# Mutations in a minibinder designed against a FadR family regulator

The target is a FadR family transcriptional regulator from Alphaproteobacteria.

Target sequence: MKLSLDANEDIPVFRQVAQALRKKILTGELQPGQRMPAETALASENGIHRSSVREAIRSLEQQGLLYREEGKRKLFVSTPSTATLSRKLVTPMIMEGITFEEIWETIRALDPVVAEAAAHRRNTANLQALEENLERTRAALGDTDALVRLDIEFHELIALAANNRVIQALRLPISDLFYPSFQAVMISLNAGERLLTAHEKILQAIKWGEADEAREWMIRHLNDFHKGYELASLDIRQPAALQASEA

Starting binder: MTQEAREALDQMRDIVDKVKLPEEDKQKLRELIQMFEDHFNKYPNASEAIVNLFLAIFGHAVLDLRAQN

This is the structural model for those sequences.
């Protein structure tokens, strides 16, 4: 396999290799499930060091674009599977030390748009699932672990109602990353009633098709959680998973 | 913004130009890329971890849209 490498000396060779392979995968030149050439063959055919190829492949594996069967050396282009791809995102984020602040900023930009879309696109089944989630949340106000799981489910249900598959792909791995942080906030603060009130306001806006209100209540909810994180004396600059394990 | 963030944005845009998808899906991807660029302009020292997260989000979005078409 010949790679079209950029002669840009400012980009490390391993990143150039990763970029070339990512482009072939995402444009479909390399098809889902296709077996990759051996690292040595890629290196020799392109006149690049084997360590650069190995590093590029490792990066693409961490991004969920390549996979190996457990205990095997054979490497394949990932097949589309939102659950599988989503779960591979968490490990690289933890290993690179992504902070709570960085994840919250990303969700703060995305989730309000998701809630707005849900208000436009939800159906009767979506609303029933959200109402049942809210009823379970109300019943679980004294149960921190249940409240955290119900919050995660609530946002996943909104993403389903919005028909936004990018956010669905991210919710599971982001939820796993945030689970300990939500738990720490809920333990440190009497936050169950605040969580319930925020979810009630968001659901009401979605139910009545009030898209601007759904967006605004989601913004308020996310800002309130960020303030709760600060009030609980948690360090927003530490990796999110590390902070929660120490609470 | 960092060089890594600039490189990532450039690659994402190049891929959207070349991927075989309906134009309405390409426009959704361009809007996603614009949101990432706005983030990097607001937070110019964003870590390499965030750059890698955005590359992964973009890649999964492309694969998901291709699977639907």
């Amino acid at each position: 396999m010949k790679l079209s490498l950029d002669a840009n000396e400012d980009i490390p060779v391993f990143r150039q290799v990763a970029q070339a392979l990512r482009k072939k995968i995402l444009t479909g030149e390399l098809q889902p499930g296709q077996r990759m050439p051996a690292e040595t063959a890629l290196a020799s055919e392109n006149g690049i060091h084997r360590s650069s190829v190995r590093e590029a492949i490792r990066s693409l594996e961490q991004q969920g674009l390549l996979y190996r069967e457990e205990g095997k050396r054979k490497l394949f282009v990932s097949t589309p599977s939102t659950a599988t791809l989503s779960r591979k995102l968490v490990t690289p984020m933890i290993m690179e030390g992504i902070t709570f602040e960085e994840i919250w900023e990303t969700i703060r930009a995305l989730d309000p748009v998701v809630a707005e879309a849900a208000a436009h696109r939800r159906n009767t089944a979506n609303l029933q699932a959200l109402e049942e989630n809210l009823e379970r949340t109300r019943a679980a106000l004294g149960d921190t672990d249940a409240l955290v799981r119900l919050d995660i489910e609530f946002h996943e249900l909104i993403a389903l109602a919005a028909n936004n598959r990018v956010i669905q792909a991210l919710r599971l791995p982001i939820s796993d990353l945030f689970y300990p942080s939500f738990q720490a906030v809920m333990i440190s603060l009497n936050a169950g009633e605040r969580l319930l009130t925020a979810h009630e306001k968001i659901l009401q806006a979605i139910k009545w098709g009030e898209a601007d209100e759904a967006r605004e209540w989601m913004i308020r909810h996310l800002n309130d959680f960020h303030k709760g994180y600060e009030l609980a004396s948690l360090d927003i600059r530490q990796p999110a998973a590390l902070q929660a394990s120490e609470a | 913004m960092t060089q890594e963030a600039r490189e990532a944005l450039d690659q994402m845009r190049d891929i959207v130009d070349k991927v075989k998808l309906p134009e309405e899906d390409k426009q959704k991807l361009r809007e996603l890329i614009q949101m990432f660029e706005d983030h990097f302009n607001k937070y110019p020292n964003a870590s390499e971890a965030i750059v890698n997260l955005f590359l992964a989000i973009f890649g999964h979005a492309v694969l998901d849209l291709r699977a639907q078409n």

All structures and effects described here are computed, and none rests on a binding measurement.

Candidate 1. A61H+A67K underperforms the template in silico. The template is the best design so far, here the starting binder. In helix 3, A61 grazes target V166 whereas the histidine grazes target T91, and position 67 rests on target P80 either way. The binder shifts and A56 loses target L89, perhaps because a larger side chain is hard to accommodate.

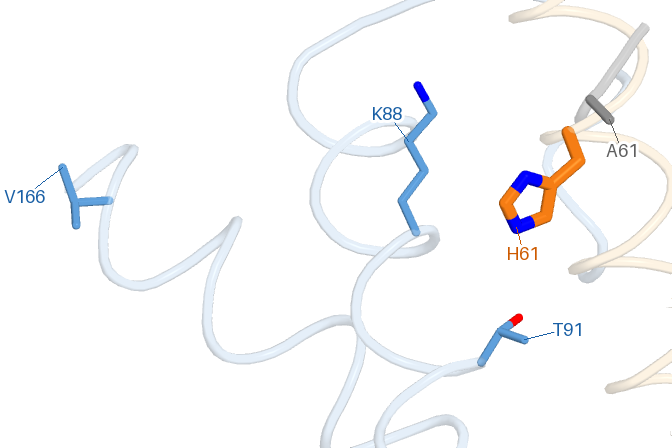
A61H near target K88, T91 and V166, with the old side chain in gray, the new one in orange and target residues in blue. The close-ups each come from a single predicted structure, whose polar contacts are dashed; the description keeps to bonds found in a majority of the models.

Candidate 2. E4Y+F58I also underperforms. In helix 1, Y4 packs against target R15, which the glutamate only brushes. In helix 3, F58 lies against target L26, but the shorter isoleucine has no stable partner. Losing this hydrophobic contact is a plausible cost, although the two mutations are not separated.

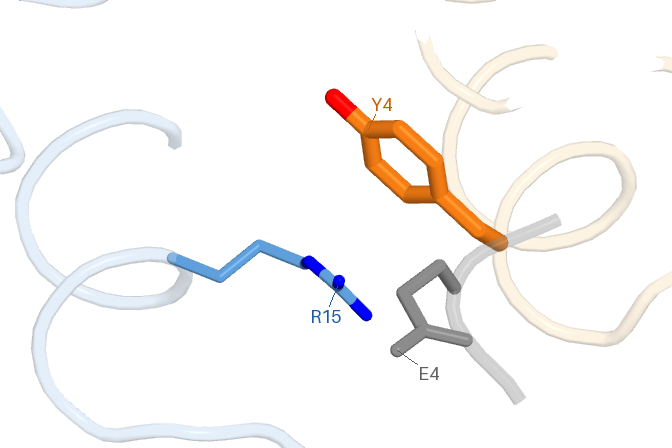
E4Y beside target R15.

Candidate 3. I57L performs on a par with the template and is not adopted. Leucine keeps this helix 3 position against target L170 and adds target P173. The nonpolar patch seems to accept either isomer.

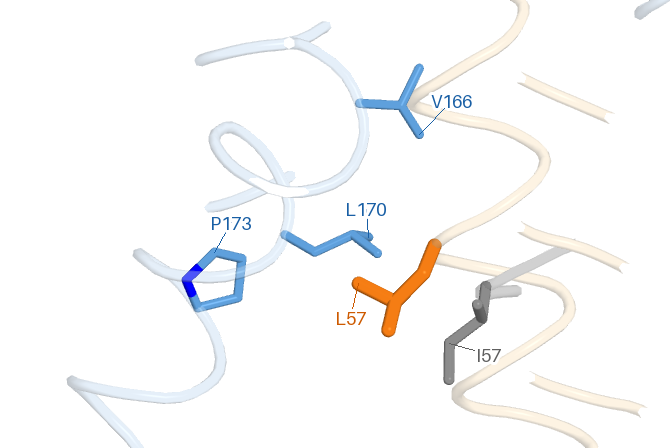
I57L with target V166, L170 and P173.

Candidate 4. Q11H+K28Q outperforms the template in silico and replaces it. In helix 1, H11 preserves the glutamine's packing on target Q19 and R22 and its hydrogen bond to R22, but gives up the bond to the Q19 backbone. In helix 2, K28 has no lasting target contact, whereas Q28 hydrogen-bonds to target N164 and packs against V166. This new attachment is the likelier source of the gain, though neither mutation is tested alone.

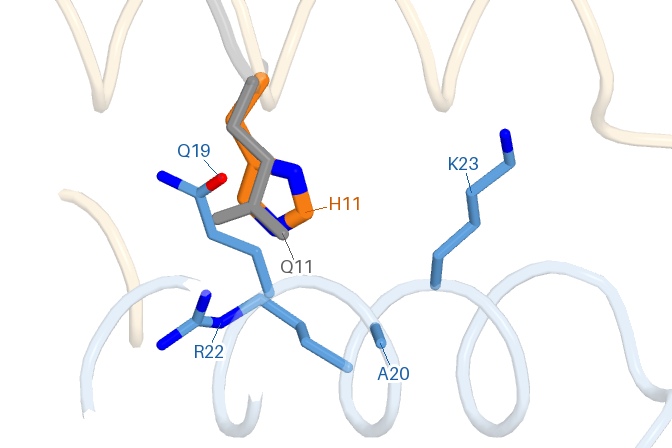
Q11H among target Q19, A20, R22 and K23.

Candidate 5. H11T+A49F underperforms by a wide margin. The short threonine barely reaches target Q19 and loses R22 altogether. In helix 3, F49 presses against target M93, I98 and E102, where alanine only skims M93 and E96. Meanwhile binder Y43, S47 and F54 lose target E105, E102 and T106, respectively, suggesting that the ring displaces its neighbors. Either mutation could account for the drop.

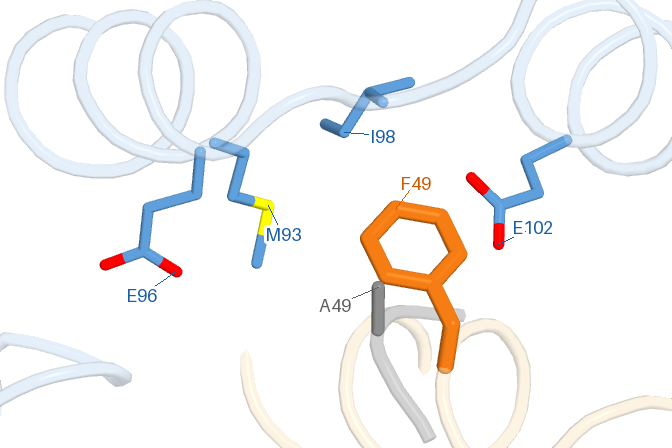
A49F with target M93, E96, I98 and E102.

Candidate 6. G59A makes no appreciable difference, and the template stands. The added methyl group in helix 3 packs against target L26 and L65, where glycine hardly meets L26. Binder I15 loses target R22, which may offset the extra packing.

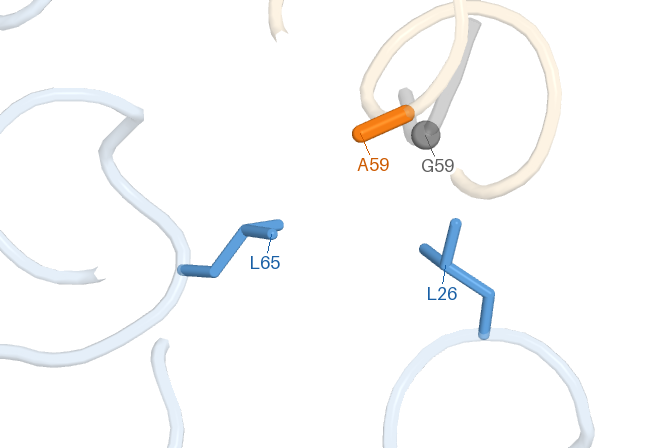
G59A beside target L26 and L65.

Candidate 7. With M35E, the design underperforms. Methionine in helix 2 lies against target L110 and V113, while glutamate makes only glancing contact with A109 and V113. A carboxylate is costly to strip of water, so it probably suits this hydrophobic surface poorly.

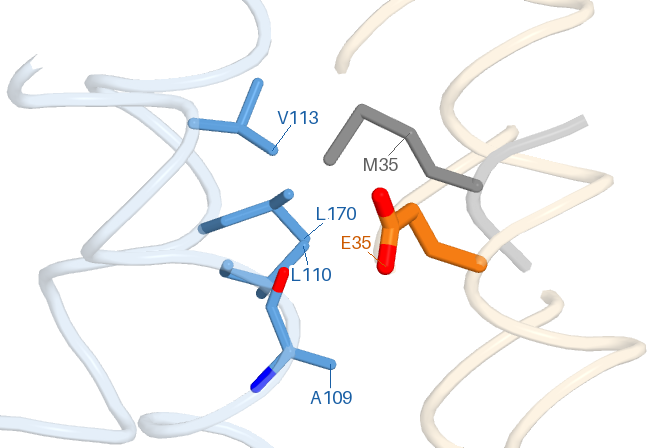
M35E with target A109, L110, V113 and L170.

Candidate 8. V62A matches the template and is not retained. Both side chains pack against target L26 from helix 3, so valine's extra bulk appears dispensable.

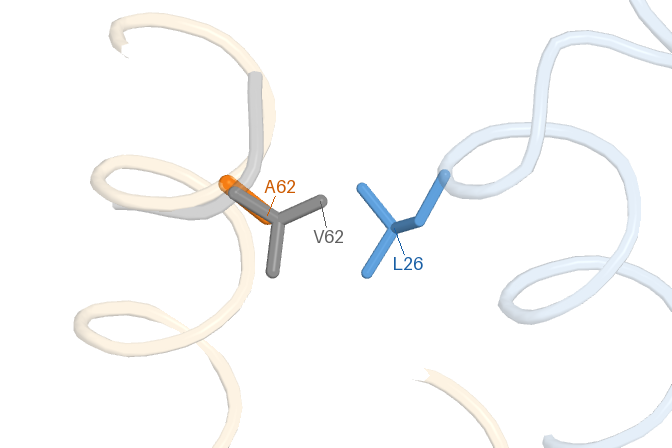
V62A beside target L26.

Candidate 9. H39F outperforms the template and is carried forward. The helix 2 histidine already contacts target E105 and A109, and phenylalanine keeps both while adding T106. A slightly larger, nonpolar ring likely covers this stretch of target helix better, with no ring nitrogens needing hydrogen-bond partners.

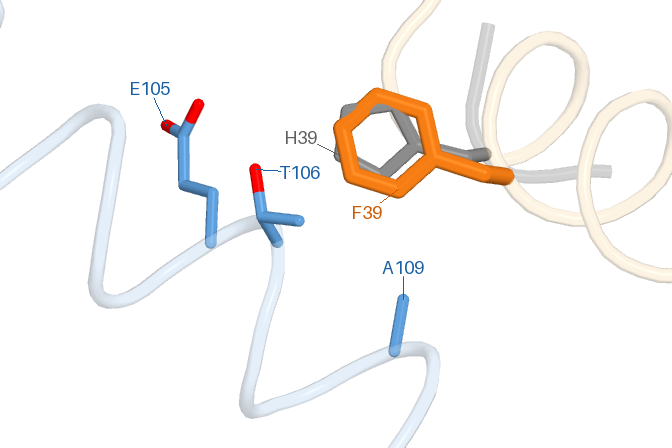
H39F against target E105, T106 and A109.

Candidate 10. Q28H+L55K falls far below the template in silico. Histidine packs against target N164 and V166, much as glutamine does in this template. In helix 3, L55 rests on target R22, and lysine replaces that packing with a positive charge close to the arginine. Binder I15 also loses R22, and A56 loses target Q63. Repulsion is a reasonable explanation, but H28 may contribute.

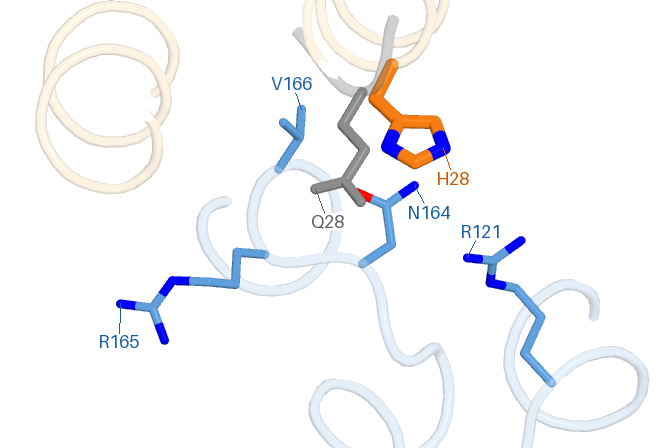
Q28H with target R121, N164, R165 and V166.

Candidate 11. K18D+F54L outperforms the template and becomes the new one. In helix 1, K18 sits against the like-charged target K23. Aspartate turns this into a salt bridge, and binder D14 now packs against K23 too. In helix 3, F54 contacts target T106, while leucine only brushes T106 and L110. The charge reversal is the more evident benefit, although it is not isolated.

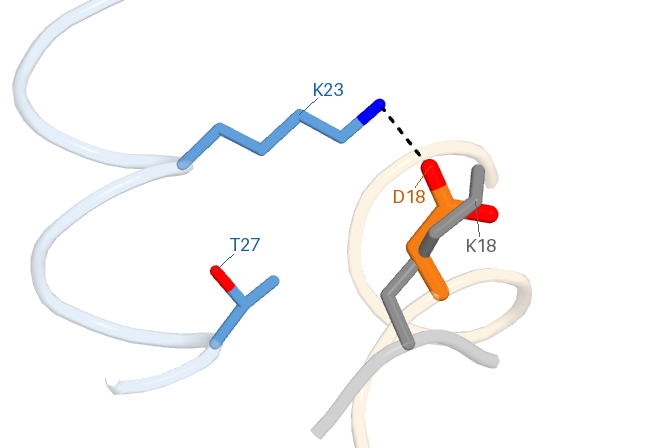
K18D with target K23 and T27.

Candidate 12. Q28T underperforms sharply. Threonine packs against target V166 but lacks the glutamine's hydrogen bond to N164, presumably for want of reach. Further away, binder M35, A49 and L53 lose target L170, M93 and P173, respectively. That one mutation does this suggests Q28 helps seat the whole binder.

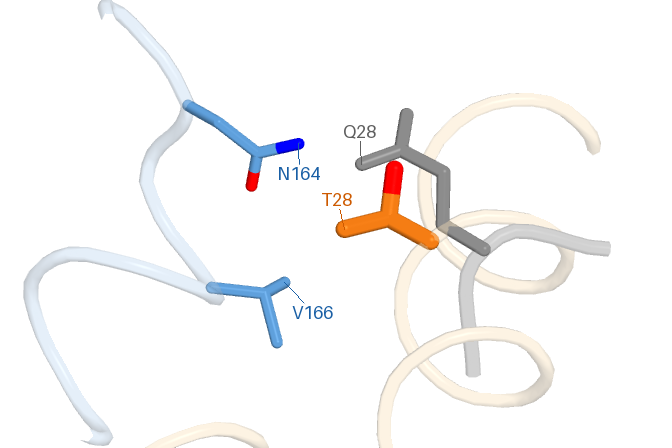
Q28T beside target N164 and V166.

Candidate 13. For L54I+R66K, the result is a large underperformance. I54 loses even the leucine's light contacts with target T106 and L110. Late in helix 3, R66 hydrogen-bonds to the backbone of target I25, whereas lysine bonds to that of L26. Binder L32, M35 and F36 all lose target L170, despite new contacts around N164, R165 and V166. Either mutation might cause this reseating of helix 2.

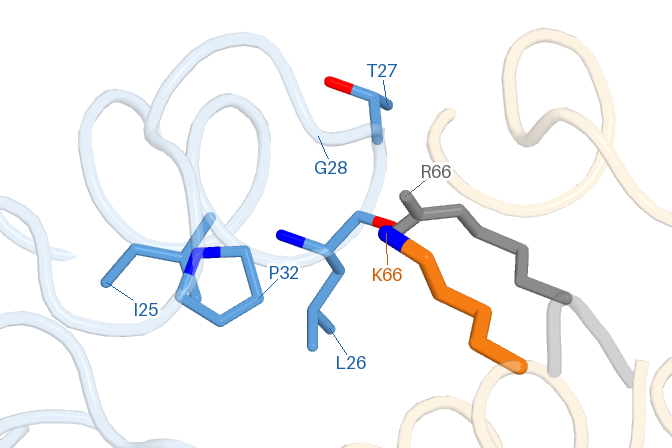
R66K with target I25, L26, T27, G28 and P32.

Candidate 14. L55W underperforms the template. Tryptophan keeps the leucine's contact with target R22 and adds Q63, and binder N52 gains hydrogen bonds to target Q62 and Q63. However, binder D14, I15 and F36 lose packing on target K23, R22 and L170, respectively. The bulky ring may win local contacts at the expense of the wider fit.

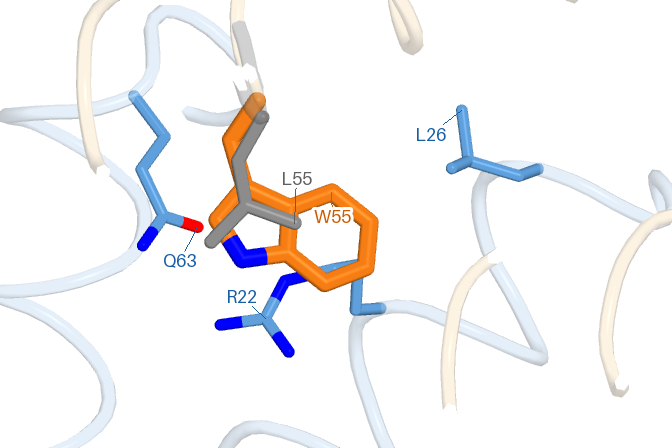
L55W among target R22, L26 and Q63.

Candidate 15. Y43P+R66A underperforms heavily in silico. Y43, in the loop between helices 2 and 3, packs against target E105, and R66 bonds to the target I25 backbone. Neither replacement holds any target contact, and binder A49, I57 and D64 also lose packing. Proline may additionally constrain the loop, but the share of each mutation is unknown.

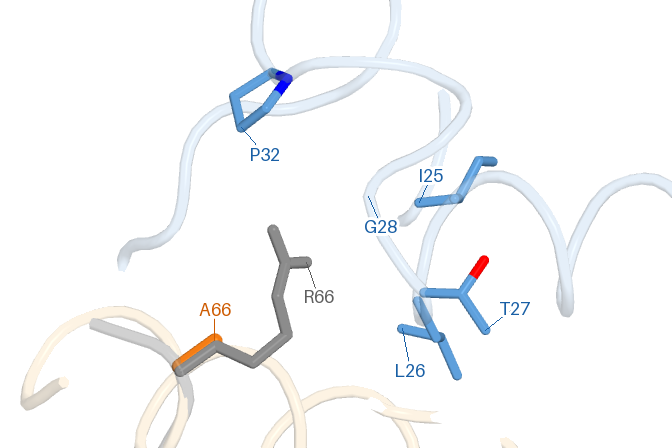
R66A with target I25, L26, T27, G28 and P32.

Candidate 16. Y43R+R66Y likewise trails the template by a long way. R43 keeps the packing on target E105 and adds a salt bridge, while Y66 bonds to the backbone of target L26 instead of I25. Binder M35 and A49 lose target L170 and M93. All three candidates that replace R66 lose the I25 bond and fare much worse, which points to its importance, though each carries a second mutation.

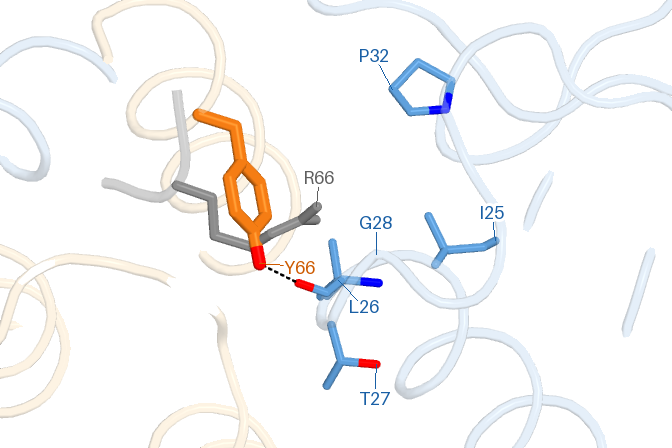
R66Y with target I25, L26, T27, G28 and P32.

Candidate 17. E48D+A56G underperforms. In helix 3, the shorter aspartate loses the glutamate's salt bridge to target R15. Glycine scarcely meets target Q63 and L89, against which alanine packs, and it tends to destabilize helices. Both mutations could plausibly contribute.

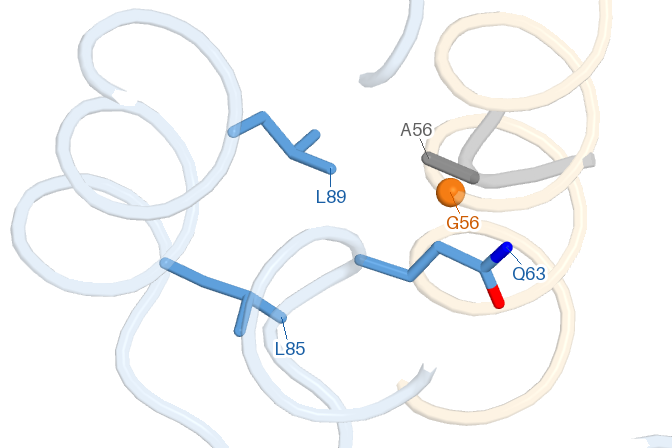
A56G with target Q63, L85 and L89.

The best design is candidate 11, which carries Q11H+K18D+K28Q+H39F+F54L. It far outperforms the starting binder in silico, and its interface is predicted with confidence.

Final binder: MTQEAREALDHMRDIVDDVKLPEEDKQQLRELIQMFEDFFNKYPNASEAIVNLLLAIFGHAVLDLRAQN

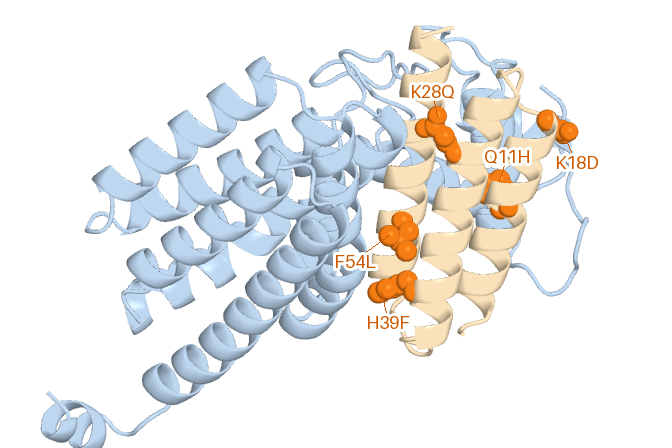
The final complex, with the target in pale blue, the binder in pale orange and side chains that differ from the start as orange spheres.

The predictions favor a binder that covers the target's hydrophobic surfaces with nonpolar side chains. Binder L32, M35, F36 and I57 gather on target L170, with M35 extending to L110 and V113, and binder I15, F58, V62 and L63 gather on target L26. The clearest single-mutation evidence supports methionine over glutamate at binder position 35, phenylalanine over histidine at 39, and leucine over tryptophan at 55. Positions 57, 59 and 62 tolerate the conservative changes tried.

Among the binder's polar residues, the predictions favor glutamine at 28, able to reach target N164. Evidence from paired mutations also supports aspartate at 18 beside D14 for target K23, histidine at 11 for target R22, glutamate at 48 for target R15, and arginine at 66 for the target I25 backbone.

They argue against positive charge facing target R22 or K23, a carboxylate on the L110 and V113 patch, and shortening side chains that reach a polar partner. More tentatively, they favor keeping alanine at binder positions 49, 56 and 61. Added local contacts seem to offer little when packing elsewhere, particularly on target L170 and M93, is lost.